The target is a putative DNA-binding domain-containing protein from Asticcacaulis.

Target sequence: MSAFHQAFADALAGDTDALSAWVEMSDQPSVAVYRNTIASALVEALETAFPAVVAALGSYNFRQVAAAFARDHYPAHAMLYDYGDGFADWLAGLDALSEMDWLPDLARLDHLRLSVLNAADTAATPPEAFADLSPEVLTHARARLIPSVRLIRFDTTLLSVWEALLTGEAEGLERRPEPETLLVRRVGEGIEFRRLAPDVAAFLTVCTEGGTLGEGAEAAMGCDPTTDLTALFSHVLGLTCLRLSTERDPL

Starting minibinder sequence: MSVREEYEEFKRRFQEAARRFLEENPGFENKEFYREFIRKYSIKAFGYAIRFQIEDQEEERRRRR

This is the structural model for those sequences.
């Protein structure tokens, strides 16, 4: 009993060799039932975390794929809300699914949605704090997206496919080769998606990479030389999505 | 003159200057000068964005009273 509990604890901590050896030596019906219960819980966690992928594959096929992932990927802790880390990249490596080249991106959007819902509740810098800085200071300032707001870029119109899968509207499943950058934010108990204009996306991308607001403006103009920087910055302030750094913050 | 009228005049002058610069300097040899121009523009553009935000907040407070 003590040896089993230690092998199981080690497996949960990422030592799958110890559990594998124990399982081979203890091929008893009661161990098989316990092992199957754990596998079922991991598959259910993935089904909850990846609803668009479930809709795309169907429940039966998804459960087969999820069970394959779960055999080699144990959770780091008992709370399973982040269990699906690496699932999208793992899907991308499956030859059997290689013709569904958009499927890993569906998984990335599903996972990002969950990450945003679970993100820390940090407030954005209010507009009056920006107003307290001179424009010269502002152009050298750095700002980051608050934890409950994220960017994600796709090479195709993936959001429409994702929405169609979740609503069951098969007739809306048209994926075009038009790049899109999404702002994904928690609003109340839900998620808001917003497609960003290319200049706004360029600006915010520089911010997330640790650039200054002035460097963001340069990127926006480089993307679209007709950009109205005043309108752009006013729009970004209205998004209420940035937190100013007073000094270079450690990441 | 209102802040919005001031902004519209600033925008008109910037767009005219930028258009003229690009017409007179079609080569990429002027990238560093154009980048410096954009940096100076961003300072003023951010200033107008802040002033608009302040005006919008004050207008919202007046409506609530």

All structures and binding effects described here, however plausible, are computed rather than measured.

## Trial 1: positions 41, 52 and 54

Together, the binder replacements Y41→R, F52→L and I54→G, all in helix 2, are predicted to be neutral. Y41 lies against target L229 and hydrogen-bonds to its backbone, whereas arginine finds no lasting partner. The smaller L52 only grazes target T230, and G54 gives up the contact with target A131. New packing by binder Y7, F14 and I38 may offset these losses. The starting design remains the running best.

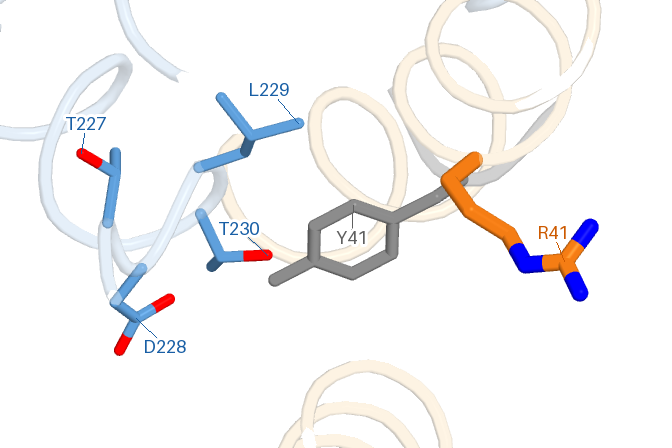
Y41→R beside target D228, L229 and T230, with the old side chain gray, the new one orange and target residues blue. Each close-up shows one of several predicted models, with close polar atoms joined by dashes; the text counts only contacts that most of the models share.

## Trial 2: positions 35, 41 and 50

With R35→V, Y41→M and I50→F, the design is a far poorer predicted binder and is set aside. In the running best, R35 rests on target E218, and I50 sits among target F130, A131 and L138. The variant cannot be placed reliably on the target. A rigid phenyl ring may crowd the space around I50, but losing the arginine or the tyrosine hydroxyl could matter too.

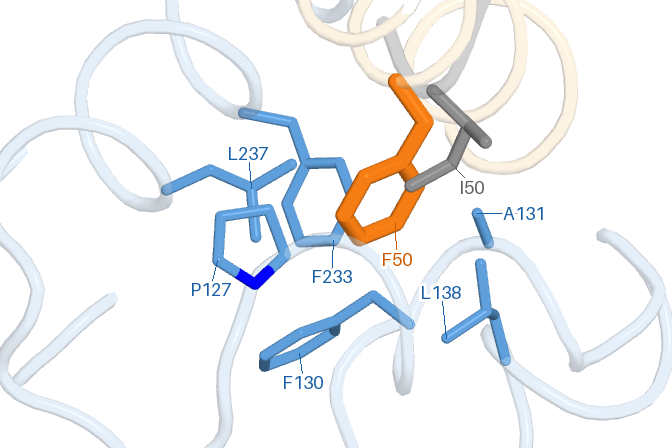
I50→F near target F130, A131 and L138, with the variant overlaid on the earlier pose.

## Trial 3: positions 7, 52 and 53

On making Y7→E, F52→L and Q53→M, the modelled interface improves. In helix 1, E7 trades tyrosine's hydrogen bond to target D228 for one to target T230, while bringing a negative charge close to the aspartate. L52 has little contact with T230, and binder A45 loses its backbone hydrogen bond to that residue. M53 covers target P127 as glutamine did, and its nonpolar side chain may suit the proline ring better. The contacts do not clearly explain the gain, and all three replacements enter the running best.

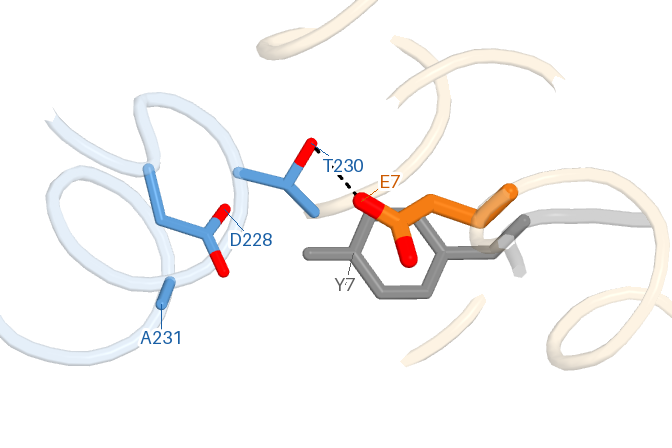
Y7→E beside target D228, T230 and A231.

## Trial 4: positions 22, 42 and 49

The combination L22→M, S42→M and A49→T is predicted to be highly damaging and is dropped. Binder L22 has no persistent target contact, but S42 lies just within reach of target T139, A217 and L229, and A49 rests on target F233 and S234. The variant has no dependable bound structure. Enlarging either small residue could hold helix 2 away from the target.

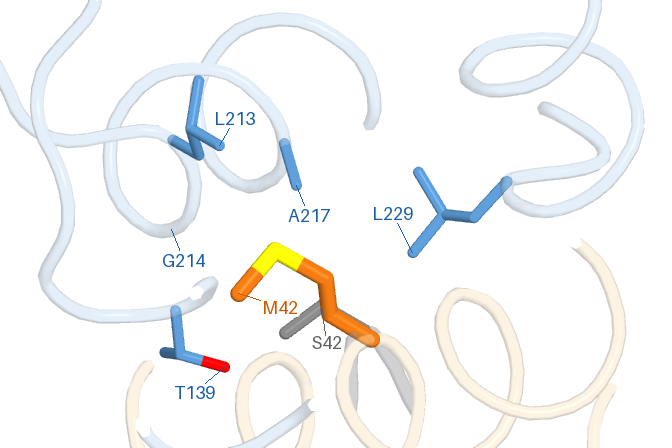
S42→M among target T139, A217 and L229.

## Trial 5: positions 7, 22 and 39

A design carrying E7→P, L22→A and R39→M is expected to be a much weaker binder, so the running best stands. Of the original residues, only E7 consistently touches the target, at T230. The variant's placement is uncertain. Proline cannot make that side-chain hydrogen bond and may distort helix 1, though the other replacements could also unsettle the binder's fold.

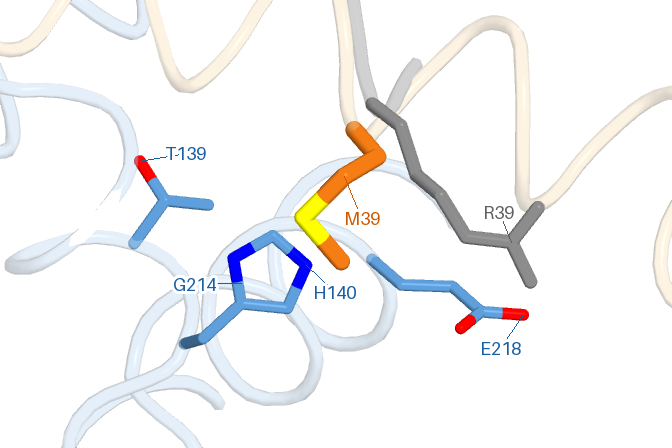
R39→M near target T139, G214 and E218.

## Trial 6: positions 39, 41 and 50

When R39→K, Y41→F and I50→Y are combined, the modelled interface deteriorates sharply, and none is kept. No trustworthy complex emerges. Lysine preserves the charge at a position with no steady target contact, but F41 lacks the hydroxyl that bonds to the backbone of target L229, and Y50 brings a large, polar-tipped ring to a nonpolar patch. As in trial 2, positions 41 and 50 change together, so their effects cannot be separated.

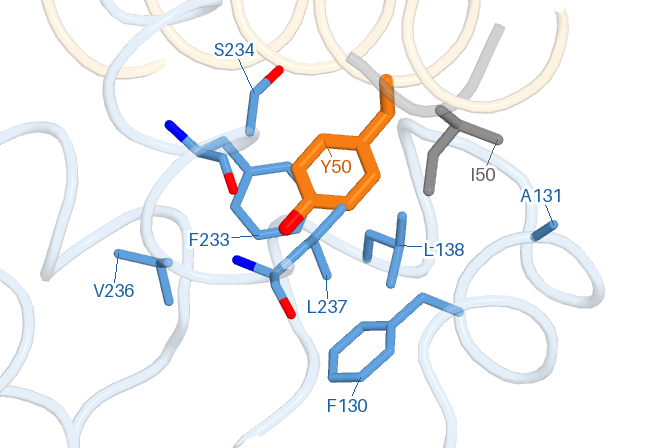
I50→Y near target F130, A131 and L138, with the variant superimposed on the earlier pose.

## Trial 7: position 41

On its own, Y41→W is predicted to be deleterious. Tyrosine nestles against target M221 and L229 and hydrogen-bonds to the L229 backbone, while tryptophan maintains none of these contacts. Its broader ring probably fits poorly along this target loop. Arginine also loses contact in trial 1 without a net penalty, perhaps because it is flexible or because the accompanying replacements compensate. Y41 stays.

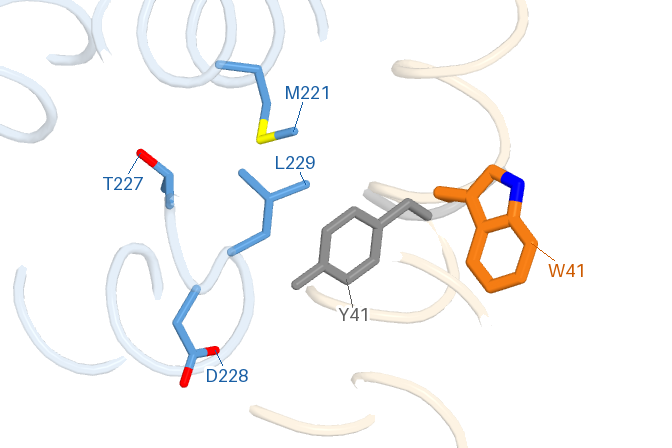
Y41→W beside target M221, T227 and L229.

## Trial 8: positions 7, 35 and 52

Introducing E7→K, R35→H and L52→T gives a far poorer predicted binder, which is discarded. Lysine might seem a natural partner for target D228, yet the variant settles into no convincing binding mode. R35 and L52 only brush target E218 and T230, so lost contacts explain little. Histidine and threonine favor helices less than the residues they replace, which may contribute.

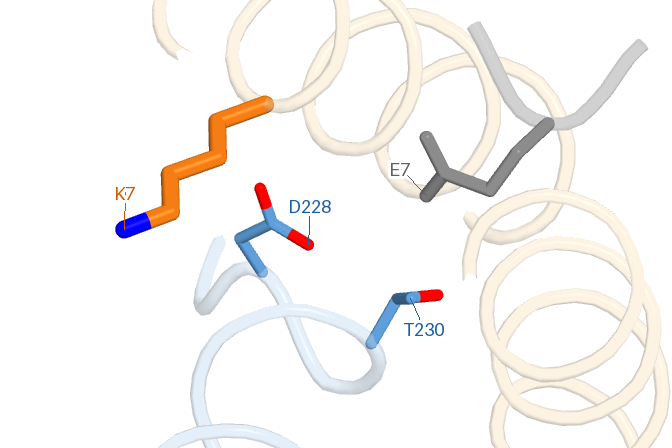
E7→K near target D228 and T230, with the variant overlaid on the earlier pose.

## Trial 9: position 53

With M53→R alone, the design is expected to be a weaker binder. Arginine still lies on target P127, but binder I50 loses its contact with target F130. A bulky charged group at this edge may disturb the neighboring nonpolar packing, which the uncharged methionine leaves intact. M53 is retained.

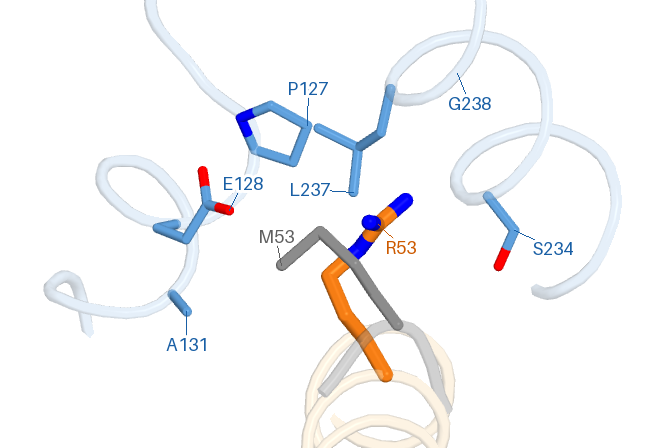
M53→R beside target P127, E128 and A131.

## Trial 10: positions 7, 11 and 52

The set E7→Q, K11→M and L52→M is predicted to be tolerated, with no clear gain. Q7 keeps the hydrogen bond to target T230 and removes the like charge near target D228, but M11 forfeits lysine's salt bridge to that aspartate. These effects may cancel. M52 only skims target T230 and S234, and binder I43 slips off target T139. The running best is unchanged.

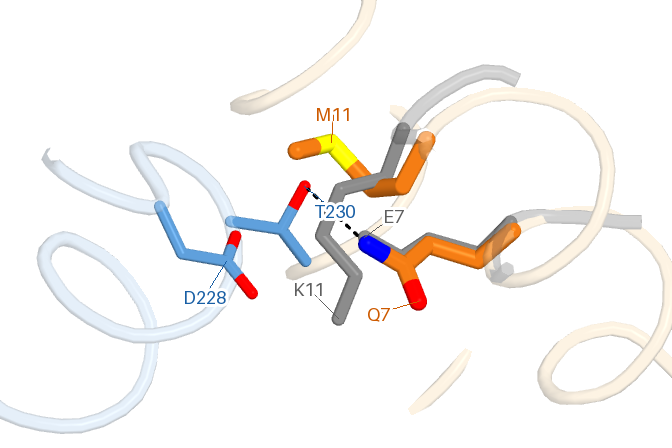
E7→Q and K11→M beside target D228 and T230.

## Trial 11: position 38

The single replacement I38→N is predicted to be strongly deleterious. From helix 2, isoleucine presses against target E218 and M221, whereas the asparagine variant has no reliable position on the target. A polar amide is probably a poor cover for methionine and the carbon portion of glutamate, and it also supports a helix less well. I38 remains.

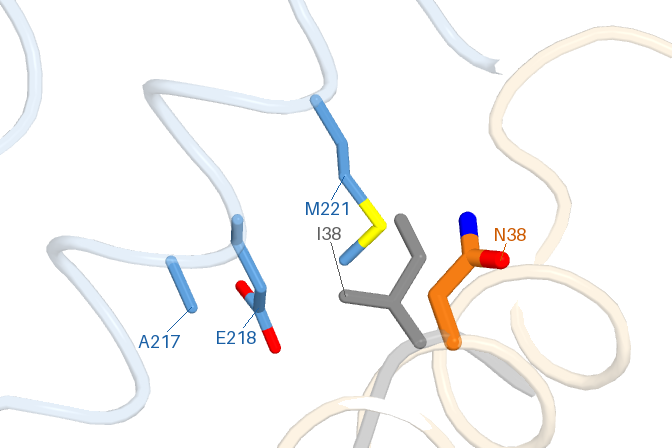
I38→N facing target A217, E218 and M221.

## Trial 12: position 49

After A49→L, the modelled interface deteriorates severely. Alanine's methyl group sits directly against target F233 and S234, and with leucine the complex can no longer be modelled convincingly. There is probably too little room between the two helices for a larger side chain, even a hydrophobic one. The running best keeps A49.

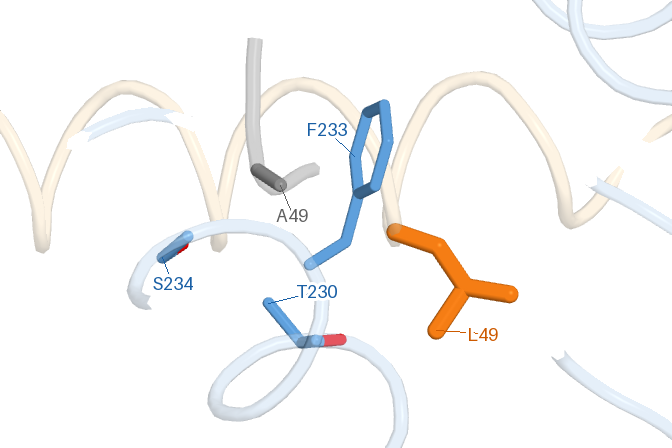
A49→L near target T230, F233 and S234, with the variant superimposed on the earlier pose.

## Trial 13: positions 39, 42 and 43

Combining R39→I, S42→G and I43→M is predicted to be very damaging, and none is carried forward. Binder I43 normally lies across target P135, E136 and T139, but the variant's contacts are too uncertain to compare. Methionine may fit that surface less snugly, or glycine may loosen the middle of helix 2.

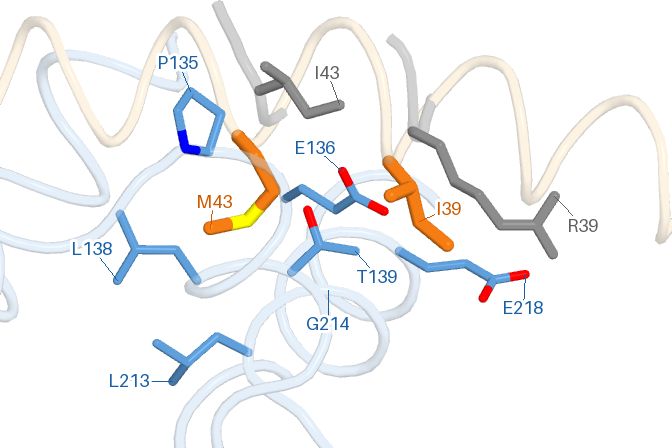
I43→M and R39→I near target P135, E136, T139 and E218.

## Trial 14: position 45

A45→W yields a much poorer predicted binder. Alanine tucks against target L229 and T230, where a loop runs into a helix, and the tryptophan variant finds no credible bound arrangement. As at position 49, bulk probably prevents the backbones from approaching closely. A45 is kept.

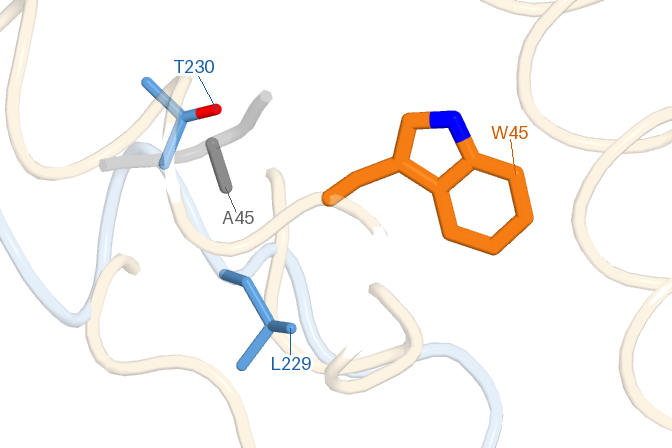
A45→W near target L229 and T230, with the variant overlaid on the earlier pose.

## Trial 15: position 18

The replacement A18→V is predicted to be neutral. Neither side chain makes sustained contact with the target from this position in helix 1, so the extra carbons appear neither to add packing nor to obstruct it. The running best retains alanine.

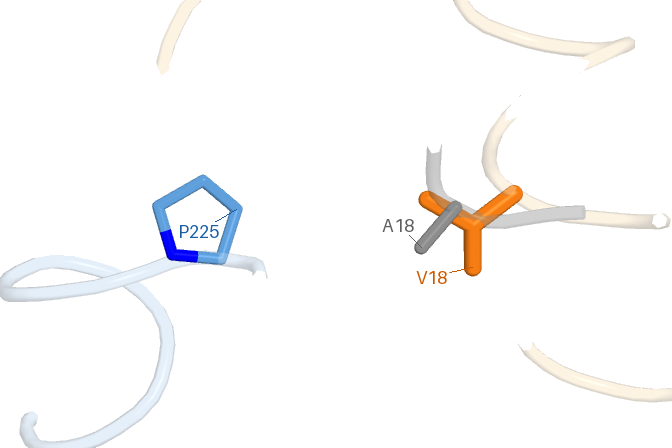
A18→V near target P225.

## Trial 16: position 7

Restoring the starting residue with E7→Y is predicted to be beneficial. Tyrosine hydrogen-bonds to target D228 and lies against both D228 and T230, probably a better match than a carboxylate beside the aspartate. Binder A45 regains its backbone hydrogen bond to T230, and F14 engages target M221 and T226, although I43 and F46 lose contact with target T139 and L138, respectively. This design becomes the running best. The gain in trial 3 thus seems to have come despite the glutamate.

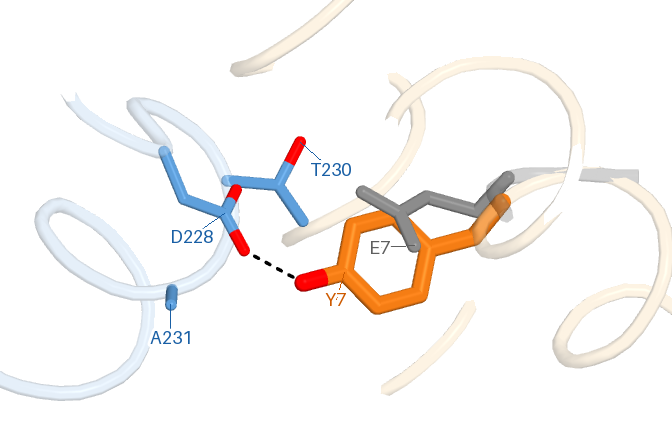
E7→Y beside target D228, T230 and A231.

## Trial 17: position 49

With A49→G, the design is expected to be a far weaker binder. Alanine fits against target T230, F233 and S234, while glycine leaves F233 and only grazes the others. Binder F46, I50 and M53 gain contacts, but F14, L22 and Y41 lose interactions with the target loop from P225 to T227. Removing the methyl probably leaves a gap and makes helix 2 less rigid. Alanine stays, apparently the right size between glycine and leucine.

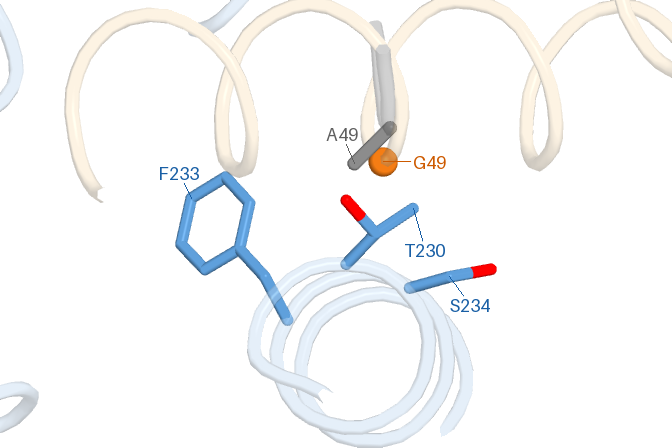
A49→G facing target T230, F233 and S234.

## The overall best design

The design from trial 16 is the overall best: MSVREEYEEFKRRFQEAARRFLEENPGFENKEFYREFIRKYSIKAFGYAIRLMIEDQEEERRRRR

It is a far better predicted binder than the start, with a confidently modelled interface. It differs only by F52→L and Q53→M, and no trial isolates the contribution of either.

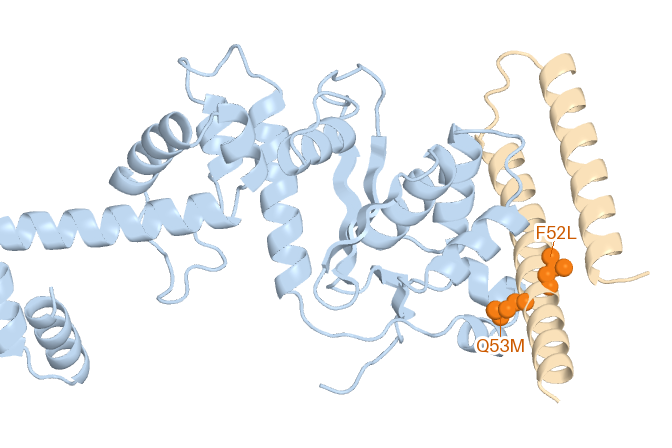
The final complex, with the target pale blue, the binder pale orange and the side chains that differ from the start as orange spheres.

## What this target wants

The predictions favor a closely fitting, largely nonpolar face on binder helix 2. It needs alanine at 45 and 49, against target L229, T230, F233 and S234, and a hydrophobic residue such as isoleucine at 38, against target E218 and M221. F46, never varied, covers target L213, A217 and F233. I43 meets target P135 and E136, and I50 meets target F130, A131 and L138, though both were replaced only in combinations. Methionine is preferred to arginine at 53, over target P127.

Along the target loop from P225 to L229, the models favor aromatic packing combined with polar bonds. Binder Y7 hydrogen-bonds to target D228, K11 forms a salt bridge with it, F14 rests on target T226, and Q15 and Y41 bond to the loop's backbone. Nearby, binder R35 pairs with target E218.

The predictions argue against bulk at binder positions 45 and 49, glycine at 49, asparagine at 38, tryptophan at 41 and an acidic residue at 7. Aromatic rings at 50 are also suspect, on less direct evidence.